Designing a minibinder for a Bacteroidaceae plasmid maintenance system killer protein

Target sequence: MEVVFEKEYLRAMYETGQCADKKHRYQPAIIRKYIQTINLMRKLHNVMGLCQYNSLRYEKLKGDKAGLSSVRVNDQYRIEFKEYTEDGETIATICNIVDLSNHYK

Starting binder sequence: NEEEEADLNPDNPKTIARWRRRLFKMIVVFEKGKAAGAPLTEAGLAPYLREVGADEDDLFLARNVLAHAKSFDEALRILRGQLQ

Here is the predicted structure of the unmutated complex.
């Protein structure tokens, strides 16, 4: 499955293991789990494969975050992303990462 | 923790086997719902989910299939496609 990034700091964090954005301060362990989670997502054929992993808790968000989906990183953080379905597909095959969010706030 | 990291291992045989069992269980549910002419909703599938003893993980899969499928045939294609 293809993973793209809406924001440069999200892409750079995946590629380098560091976050250069001063507004987003993540512990190194969170960044490692962020990378591991994206690497797992890239191995799947489509977003339905996320349901295979209980600890990811894949869901489509509601309310003010309608139009986003999420997977869990840990008890405090989740990856929020937009889904895109390619022509001829029924299930989304592209995830556009929009945030690494603290879902306790 | 190590349990969560083991769960996220795509080569873990326990995860693969659990996934396949869940997929087969849900195919039965959707086939029965289709044959009965049930609404394509969680409420419409509730009798068949109860018949197979669906747990929270099974319900989680069913809800995600329902969020993506517009018909029973599409739902079954989604589920069967995950087996291949």
């Amino acid at each position: 499955m293809e993973v793209v990034f809406e924001k440069e700091y999200l892409r750079a964090m995946y590629e380098t293991g560091q976050c250069a954005d001063k507004k987003h301060r993540y512990q190194p362990a969170i960044i490692r789990k962020y990378i591991q989670t994206i690497n797992l997502m890239r191995k799947l054929h489509n977003v339905m494969g996320l349901c295979q992993y209980n600890s990811l808790r894949y869901e489509k968000l509601k309310g003010d975050k309608a139009g986003l989906s999420s997977v869990r990183v840990n008890d405090q953080y989740r990856i929020e992303f937009k889904e895109y379905t390619e022509d001829g597909e029924t299930i989304a095959t592209i995830c556009n990462i929009v945030d690494l969010s603290n879902h306790y706030k | 923790n190590e349990e969560e990291e083991a769960d996220l291992n795509p080569d873990n045989p326990k995860t693969i086997a659990r996934w396949r069992r869940r997929l087969f269980k849900m195919i039965v549910v959707f086939e029965k719902g289709k044959a009965a002419g049930a609404p394509l909703t969680e409420a419409g599938l509730a009798p068949y989910l109860r018949e197979v003893g669906a747990d929270e993980d099974d319900l989680f899969l069913a809800r995600n299939v329902l969020a993506h499928a517009k018909s029973f045939d599409e739902a079954l294609r989604i589920l069967r496609g995950q087996l291949q």

All structures here are computed rather than measured, so read every effect on binding as a prediction.

1. Problem: The binder gets arginine in place of Thr15, which rests on target Tyr53 from helix 2, and tyrosine in place of Gly81, which has no steady contact from helix 5. True or false: predicted binding changes very little from the start. Solution: False; it improves, and this mutant becomes the working design. Arg15 keeps the Tyr53 contact and hydrogen-bonds to target Gln52, while Tyr81 reaches target His45. Either longer side chain could explain the gain.

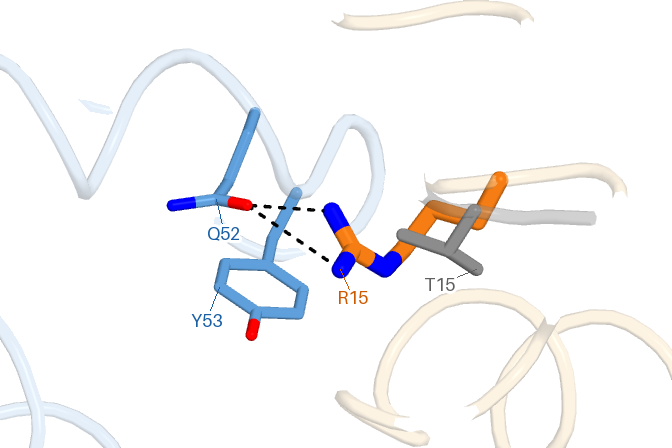
Arginine in place of Thr15 near target Gln52 and Tyr53, with the old side chain gray, the new one orange and target residues blue. Only one of the repeated predictions is pictured each time, with dashes for its possible hydrogen bonds; the text goes by what most predictions agree on, which may be fewer bonds.

2. Problem: Binder Leu8, in helix 1, touches target Tyr53, Ser55 and Leu56, and Trp19, in helix 2, covers target Cys51 and Gln52. Should aspartate in place of Leu8, with threonine in place of Trp19, be expected to gain binding? Solution: No, the mutant is predicted to lose binding. Asp8 forms a salt bridge with target Lys33 and a hydrogen bond to Ser55, and Thr19 bonds to the Gln52 backbone. These polar links probably fail to repay the lost hydrophobic surface.

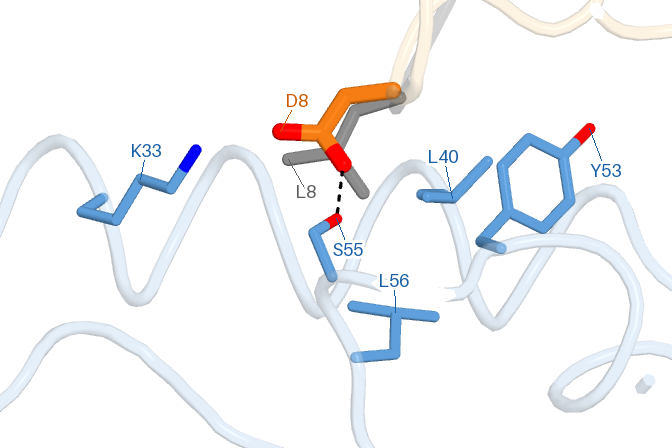
Aspartate in place of Leu8, with target Lys33, Leu40, Tyr53, Ser55 and Leu56.

3. Problem: Binder Val65, in helix 4, only grazes target Met48. Can leucine in place of Val65 be regarded as beneficial? Solution: No, it is predicted to be inconsequential, so valine stays. Leucine does settle against Met48, but binder Phe60 and Ile78 each lose a contact, which may offset the gain.

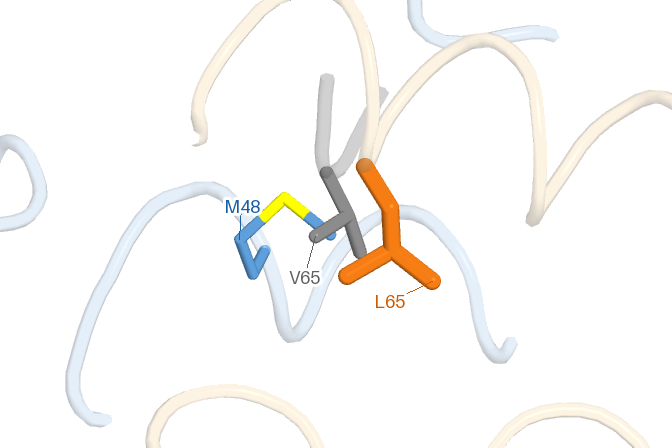
Leucine in place of Val65, beside target Met48.

4. Problem: Binder Asn9 sits in a loop, just brushing target Tyr53. True or false: tryptophan in place of Asn9 changes predicted binding very little. Solution: False; it deteriorates. The large ring finds no steady partner on the target. The contacts do not clearly explain the loss, though asparagine may suit the loop's shape better.

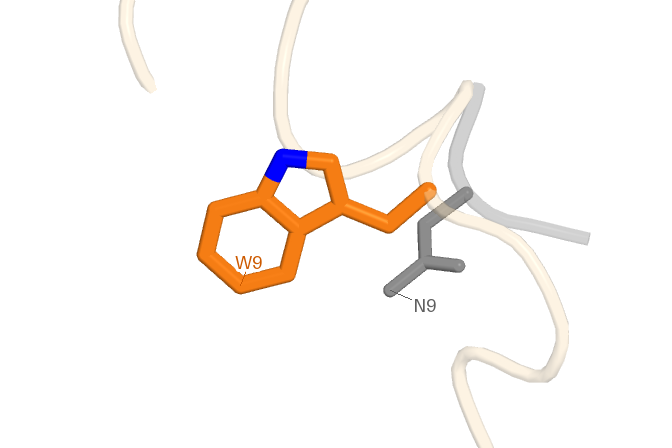
Tryptophan in place of Asn9, with no target residue near enough to draw.

5. Problem: In binder helix 5, Ile78 contacts target Met48, Thr90 and Ile91, while Gln82 touches Met48 and hydrogen-bonds to target Asn46. Should valine in place of Ile78, with methionine in place of Gln82, count as a gain-of-binding variant? Solution: No, it loses binding in the model. The shorter Val78 misses Thr90, and Met82 keeps Met48 but gives up the hydrogen bond. Either loss could be responsible.

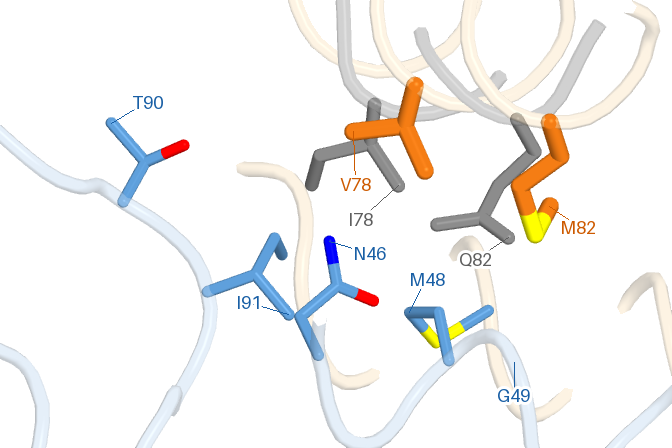
Valine in place of Ile78 and methionine in place of Gln82, with target Asn46, Met48, Thr90 and Ile91.

6. Problem: Binder Leu8 lies against target Tyr53, Ser55 and Leu56. Can glycine in place of Leu8 be expected to help engagement? Solution: No, the predicted effect is negligible, and leucine is kept. Gly8 makes no steady contact, but binder Asp7 picks up Tyr53 and Arg22 bonds to the backbone of target Cys51 and Gln52, perhaps compensating. So losing leucine alone probably does not explain mutant 2.

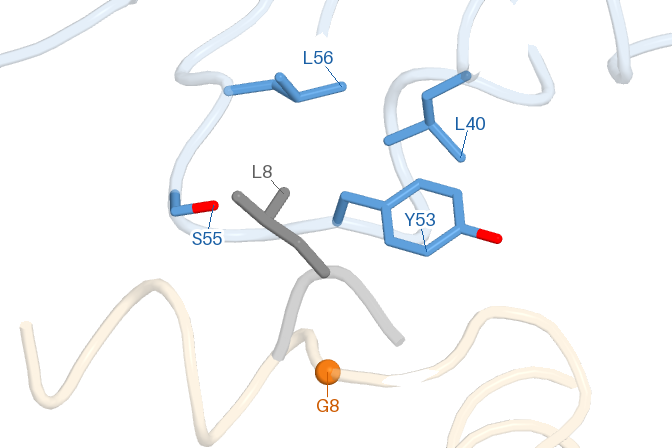
Glycine in place of Leu8, with target Leu40, Tyr53, Ser55 and Leu56.

7. Problem: Binder Glu4, in helix 1, forms a salt bridge with target Arg72, and Tyr81 leans on target His45. True or false: arginine in place of Glu4, with tryptophan in place of Tyr81, hardly alters predicted binding. Solution: True, and neither is adopted. Arg4 switches the salt bridge to target Asp75, and Trp81 spreads from His45 onto target Asn46, Glu89, Ile91 and Thr93. A broader footprint does not guarantee a better prediction.

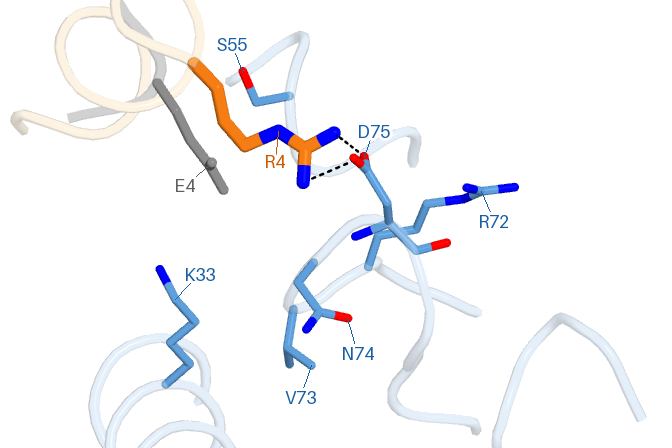
Arginine in place of Glu4, with target Ser55, Arg72, Asn74 and Asp75.

8. Problem: Binder Arg15 engages target Gln52 and Tyr53, and Glu74, in helix 5, touches target Thr90. Should threonine in place of Arg15, with arginine in place of Glu74, be considered a gain-of-binding variant? Solution: No, predicted binding falls sharply. Thr15 retains only Tyr53, while Arg74 hydrogen-bonds to the Thr90 backbone. Losing Gln52 is a plausible cause, but the charge reversal at 74 may contribute too.

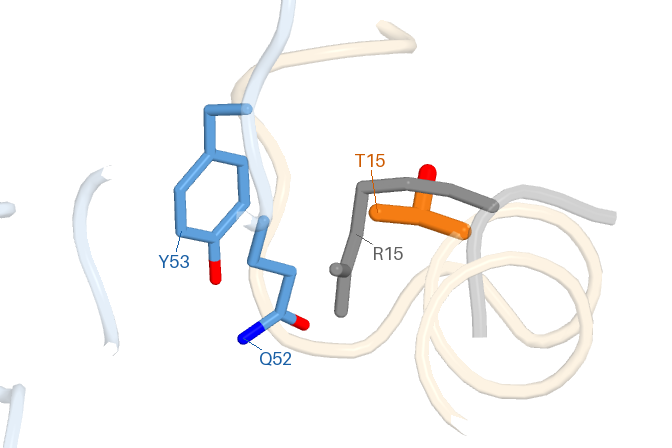
Threonine in place of Arg15, beside target Gln52 and Tyr53.

9. Problem: Can methionine in place of binder Leu8, which contacts target Tyr53, Ser55 and Leu56, be regarded as beneficial? Solution: Yes, predicted binding improves, and Met8 joins the working design. It keeps Leu56 and reaches target Leu40 while releasing Tyr53 and Ser55. The flexible, nonpolar chain seems to fit these two leucines better; since glycine was tolerated, Leu8 may have been contributing little.

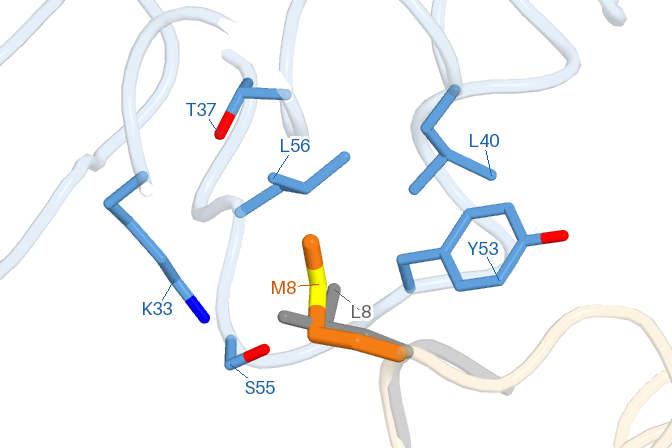
Methionine in place of Leu8, with target Leu40, Tyr53, Ser55 and Leu56.

10. Problem: In binder helix 2, Arg15 hydrogen-bonds to target Gln52 and touches Tyr53, and Arg22 hydrogen-bonds to target Asn54. True or false: valine in place of Arg15, with serine in place of Arg22, leaves predicted binding much the same. Solution: False; it weakens. Val15 touches Gln52 and Tyr53 but cannot hydrogen-bond through its side chain, and Ser22 has no steady contact. The lost polar reach at one or both positions is the likely cost.

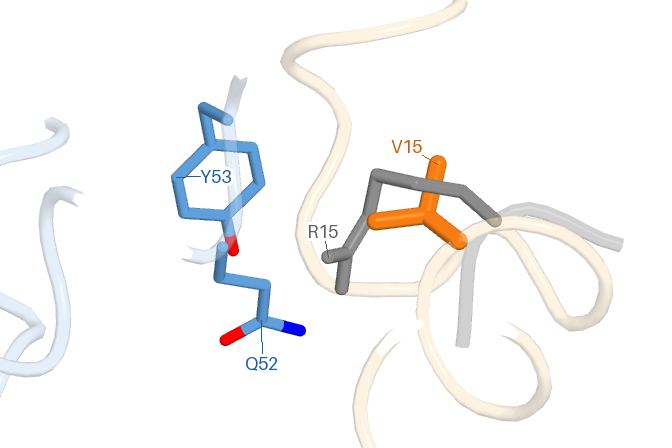
Valine in place of Arg15, beside target Gln52 and Tyr53.

11. Problem: Binder Glu4 pairs with target Arg72, and binder Asp57, in helix 4, hydrogen-bonds to target Asn54. Should aspartate in place of Glu4, with glutamate in place of Asp57, be expected to gain binding? Solution: No, the prediction is neutral, and the working design stands. Asp4 falls short of Arg72, while Glu57 merely touches Asn54, which also loses its bond to binder Arg22. None of these links appears essential.

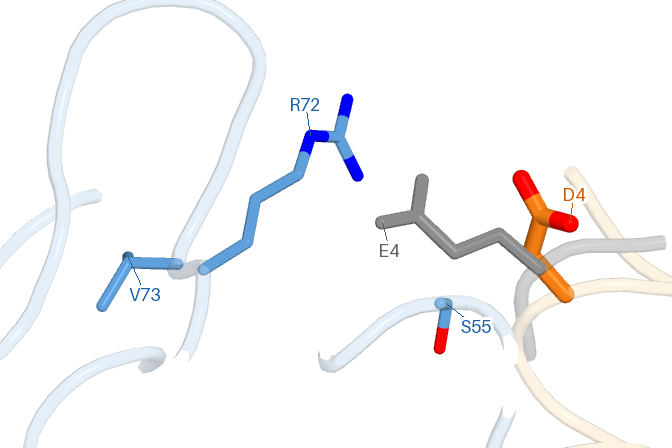
Aspartate in place of Glu4, with target Ser55, Arg72 and Val73.

12. Problem: Binder Asp7, in helix 1, hydrogen-bonds to the backbone of target Asn54 and Ser55 and to the Ser55 side chain. Can glutamate in place of Asp7 be regarded as beneficial? Solution: No, it makes little difference to predicted binding, and aspartate remains. Glu7 loses those bonds and only skims target Tyr53 and Asn54. The contacts do not explain why this costs so little.

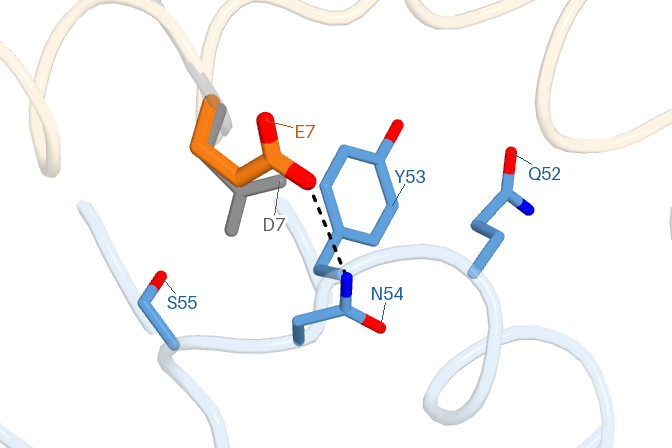
Glutamate in place of Asp7, with target Tyr53, Asn54 and Ser55.

13. Problem: Binder Asn64, in helix 4, sits against target Cys51 and Tyr58, and Ile78 against target Met48 and Ile91. True or false: lysine in place of Asn64, with phenylalanine in place of Ile78, changes predicted binding very little. Solution: False; it deteriorates greatly. Lys64 keeps the same partners and Phe78 adds target Thr90, but binder His68 loses a hydrogen bond to Tyr58 and Phe60 lets go of target Arg57. A long, positive chain near target Arg57 and Lys60 may be unwelcome, though the pairing leaves that unproven.

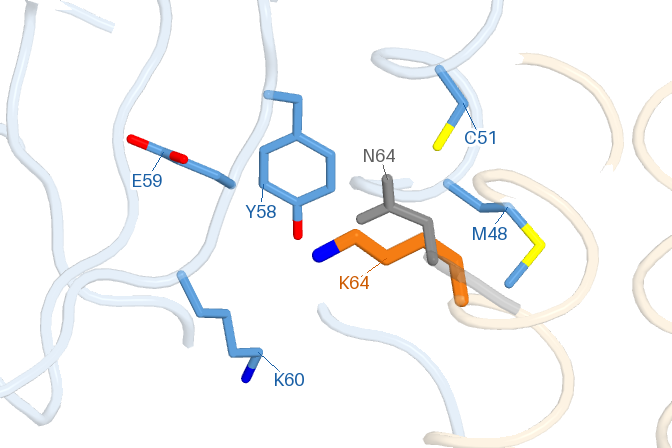
Lysine in place of Asn64, with target Met48, Cys51, Tyr58 and Lys60.

14. Problem: Binder Pro10, in the loop after helix 1, touches target Leu40. Should glutamine in place of Pro10 be considered a gain-of-binding variant? Solution: No, modelled binding is about the same, so proline stays. Gln10 touches target Lys43 instead, apparently trading one modest contact for another.

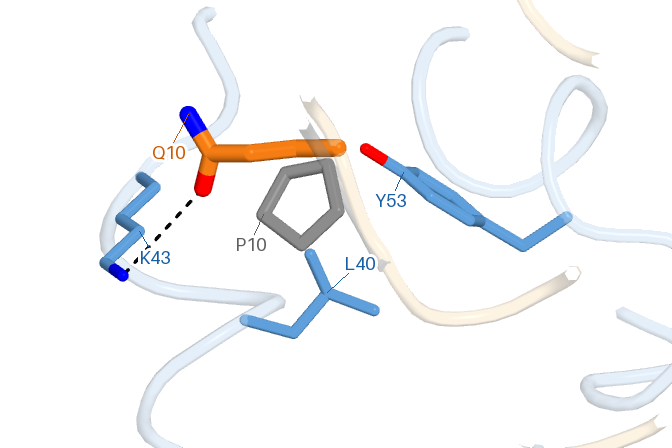
Glutamine in place of Pro10, with target Leu40, Lys43 and Tyr53.

15. Problem: Binder Arg15 hydrogen-bonds to target Gln52 and rests on Tyr53. Can isoleucine in place of Arg15 be expected to benefit engagement? Solution: No, it is predicted to be detrimental. Ile15 keeps Tyr53 but loses Gln52. With no other substitution involved, this suggests that arginine's polar tip matters and that hydrophobic contact alone cannot replace it.

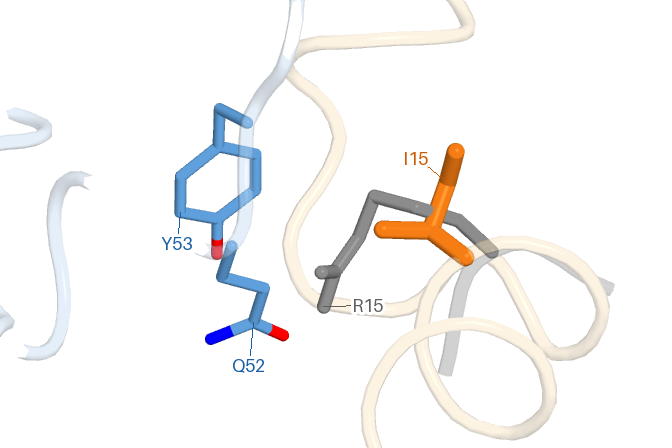
Isoleucine in place of Arg15, beside target Gln52 and Tyr53.

16. Problem: Binder Glu4 bridges to target Arg72, while Gln82 bonds to target Asn46 and touches Met48. True or false: methionine in place of Glu4, with glycine in place of Gln82, has little effect on predicted binding. Solution: False; it declines. Met4 lies along target Ser55, Val73 and Asn74, and Gly82 has no steady contact. Earlier mutants tolerated changes at position 4, so suspicion falls on Gly82, which gives up Met48 and may loosen its helix.

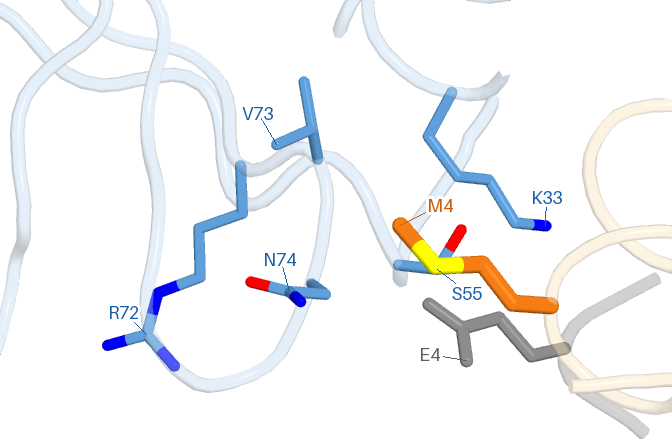
Methionine in place of Glu4, with target Ser55, Arg72, Val73 and Asn74.

17. Problem: Binder Phe60, in helix 4, contacts target Cys51, Arg57 and Tyr58, and Ile78 contacts target Met48 and Ile91. Should leucine in place of Phe60, with phenylalanine in place of Ile78, count as a gain-of-binding variant? Solution: Yes, predicted binding gains greatly, and both enter the working design. Leu60 keeps only Arg57, binder Leu61 takes up Cys51, and Phe78 covers target Thr90 and Ile91. Binder Arg15 also adds a bond to the target Gln52 backbone, although Gln82 loses Asn46. The smaller Leu60 may let the helices seat better. Phe78 also appeared in mutant 13, so its companion substitution evidently matters, and neither change earns sole credit.

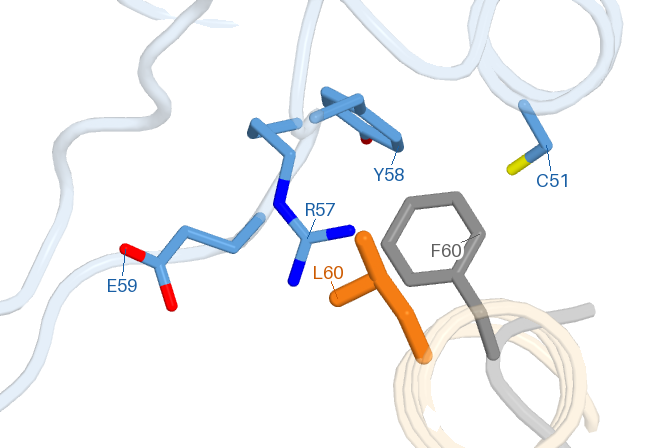
Leucine in place of Phe60, with target Cys51, Arg57 and Tyr58.

18. Problem: Binder Arg15 now hydrogen-bonds to both the side chain and backbone of target Gln52 and touches Tyr53. Can alanine in place of Arg15 be regarded as beneficial? Solution: No, it harms predicted binding. Ala15 reaches neither residue, and binder Asp7 and Arg22 each lose a contact with target Asn54. Arginine probably helps anchor this whole stretch of the target.

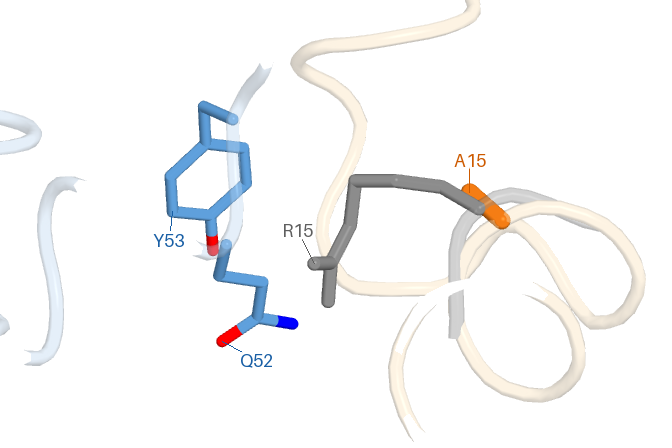
Alanine in place of Arg15, beside target Gln52 and Tyr53.

The best design overall is mutant 17, which carries Met8, Arg15, Leu60, Phe78 and Tyr81. It is predicted to bind far better than the start, with a confidently modelled interface.

Final binder sequence: NEEEEADMNPDNPKRIARWRRRLFKMIVVFEKGKAAGAPLTEAGLAPYLREVGADEDDLLLARNVLAHAKSFDEALRFLRYQLQ

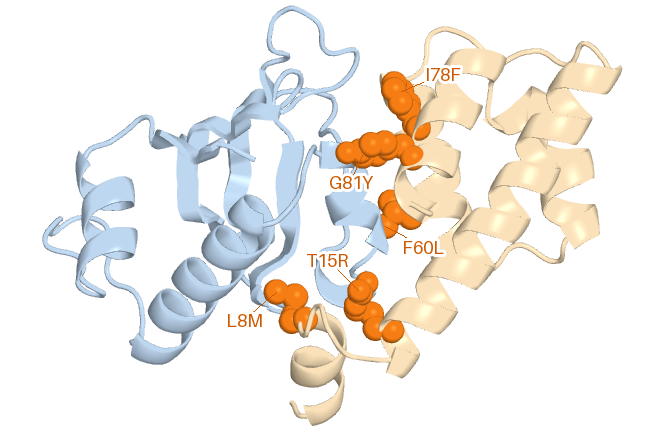
The final complex, with the target pale blue, the binder pale orange and side chains that differ from the start as orange spheres.

What does this target want from a binder? The predictions favor a long, hydrogen-bonding side chain at binder position 15, facing target Gln52 and Tyr53; every mutant that removed this arginine fared worse. They also favor a flexible, nonpolar methionine at 8 against target Leu40 and Leu56, and leucine at 60 together with phenylalanine at 78, which covers target Thr90 and Ile91. An aromatic ring at 81 suits target His45, though it was never tested alone.

Binder Trp19, Arg22, Asn64 and Gln82 look worth keeping, with the caveat that each was replaced only in pairs. His68, never varied, contacts target Val47, Met48, Lys60 and Ile91 and hydrogen-bonds to Tyr58 and Glu83. Positions 4, 7, 10, 57 and 65 appear more forgiving. The predictions argue against shorter side chains at 15 and tryptophan at 9 and, less certainly, against aspartate at 8, lysine at 64, arginine at 74 and glycine at 82.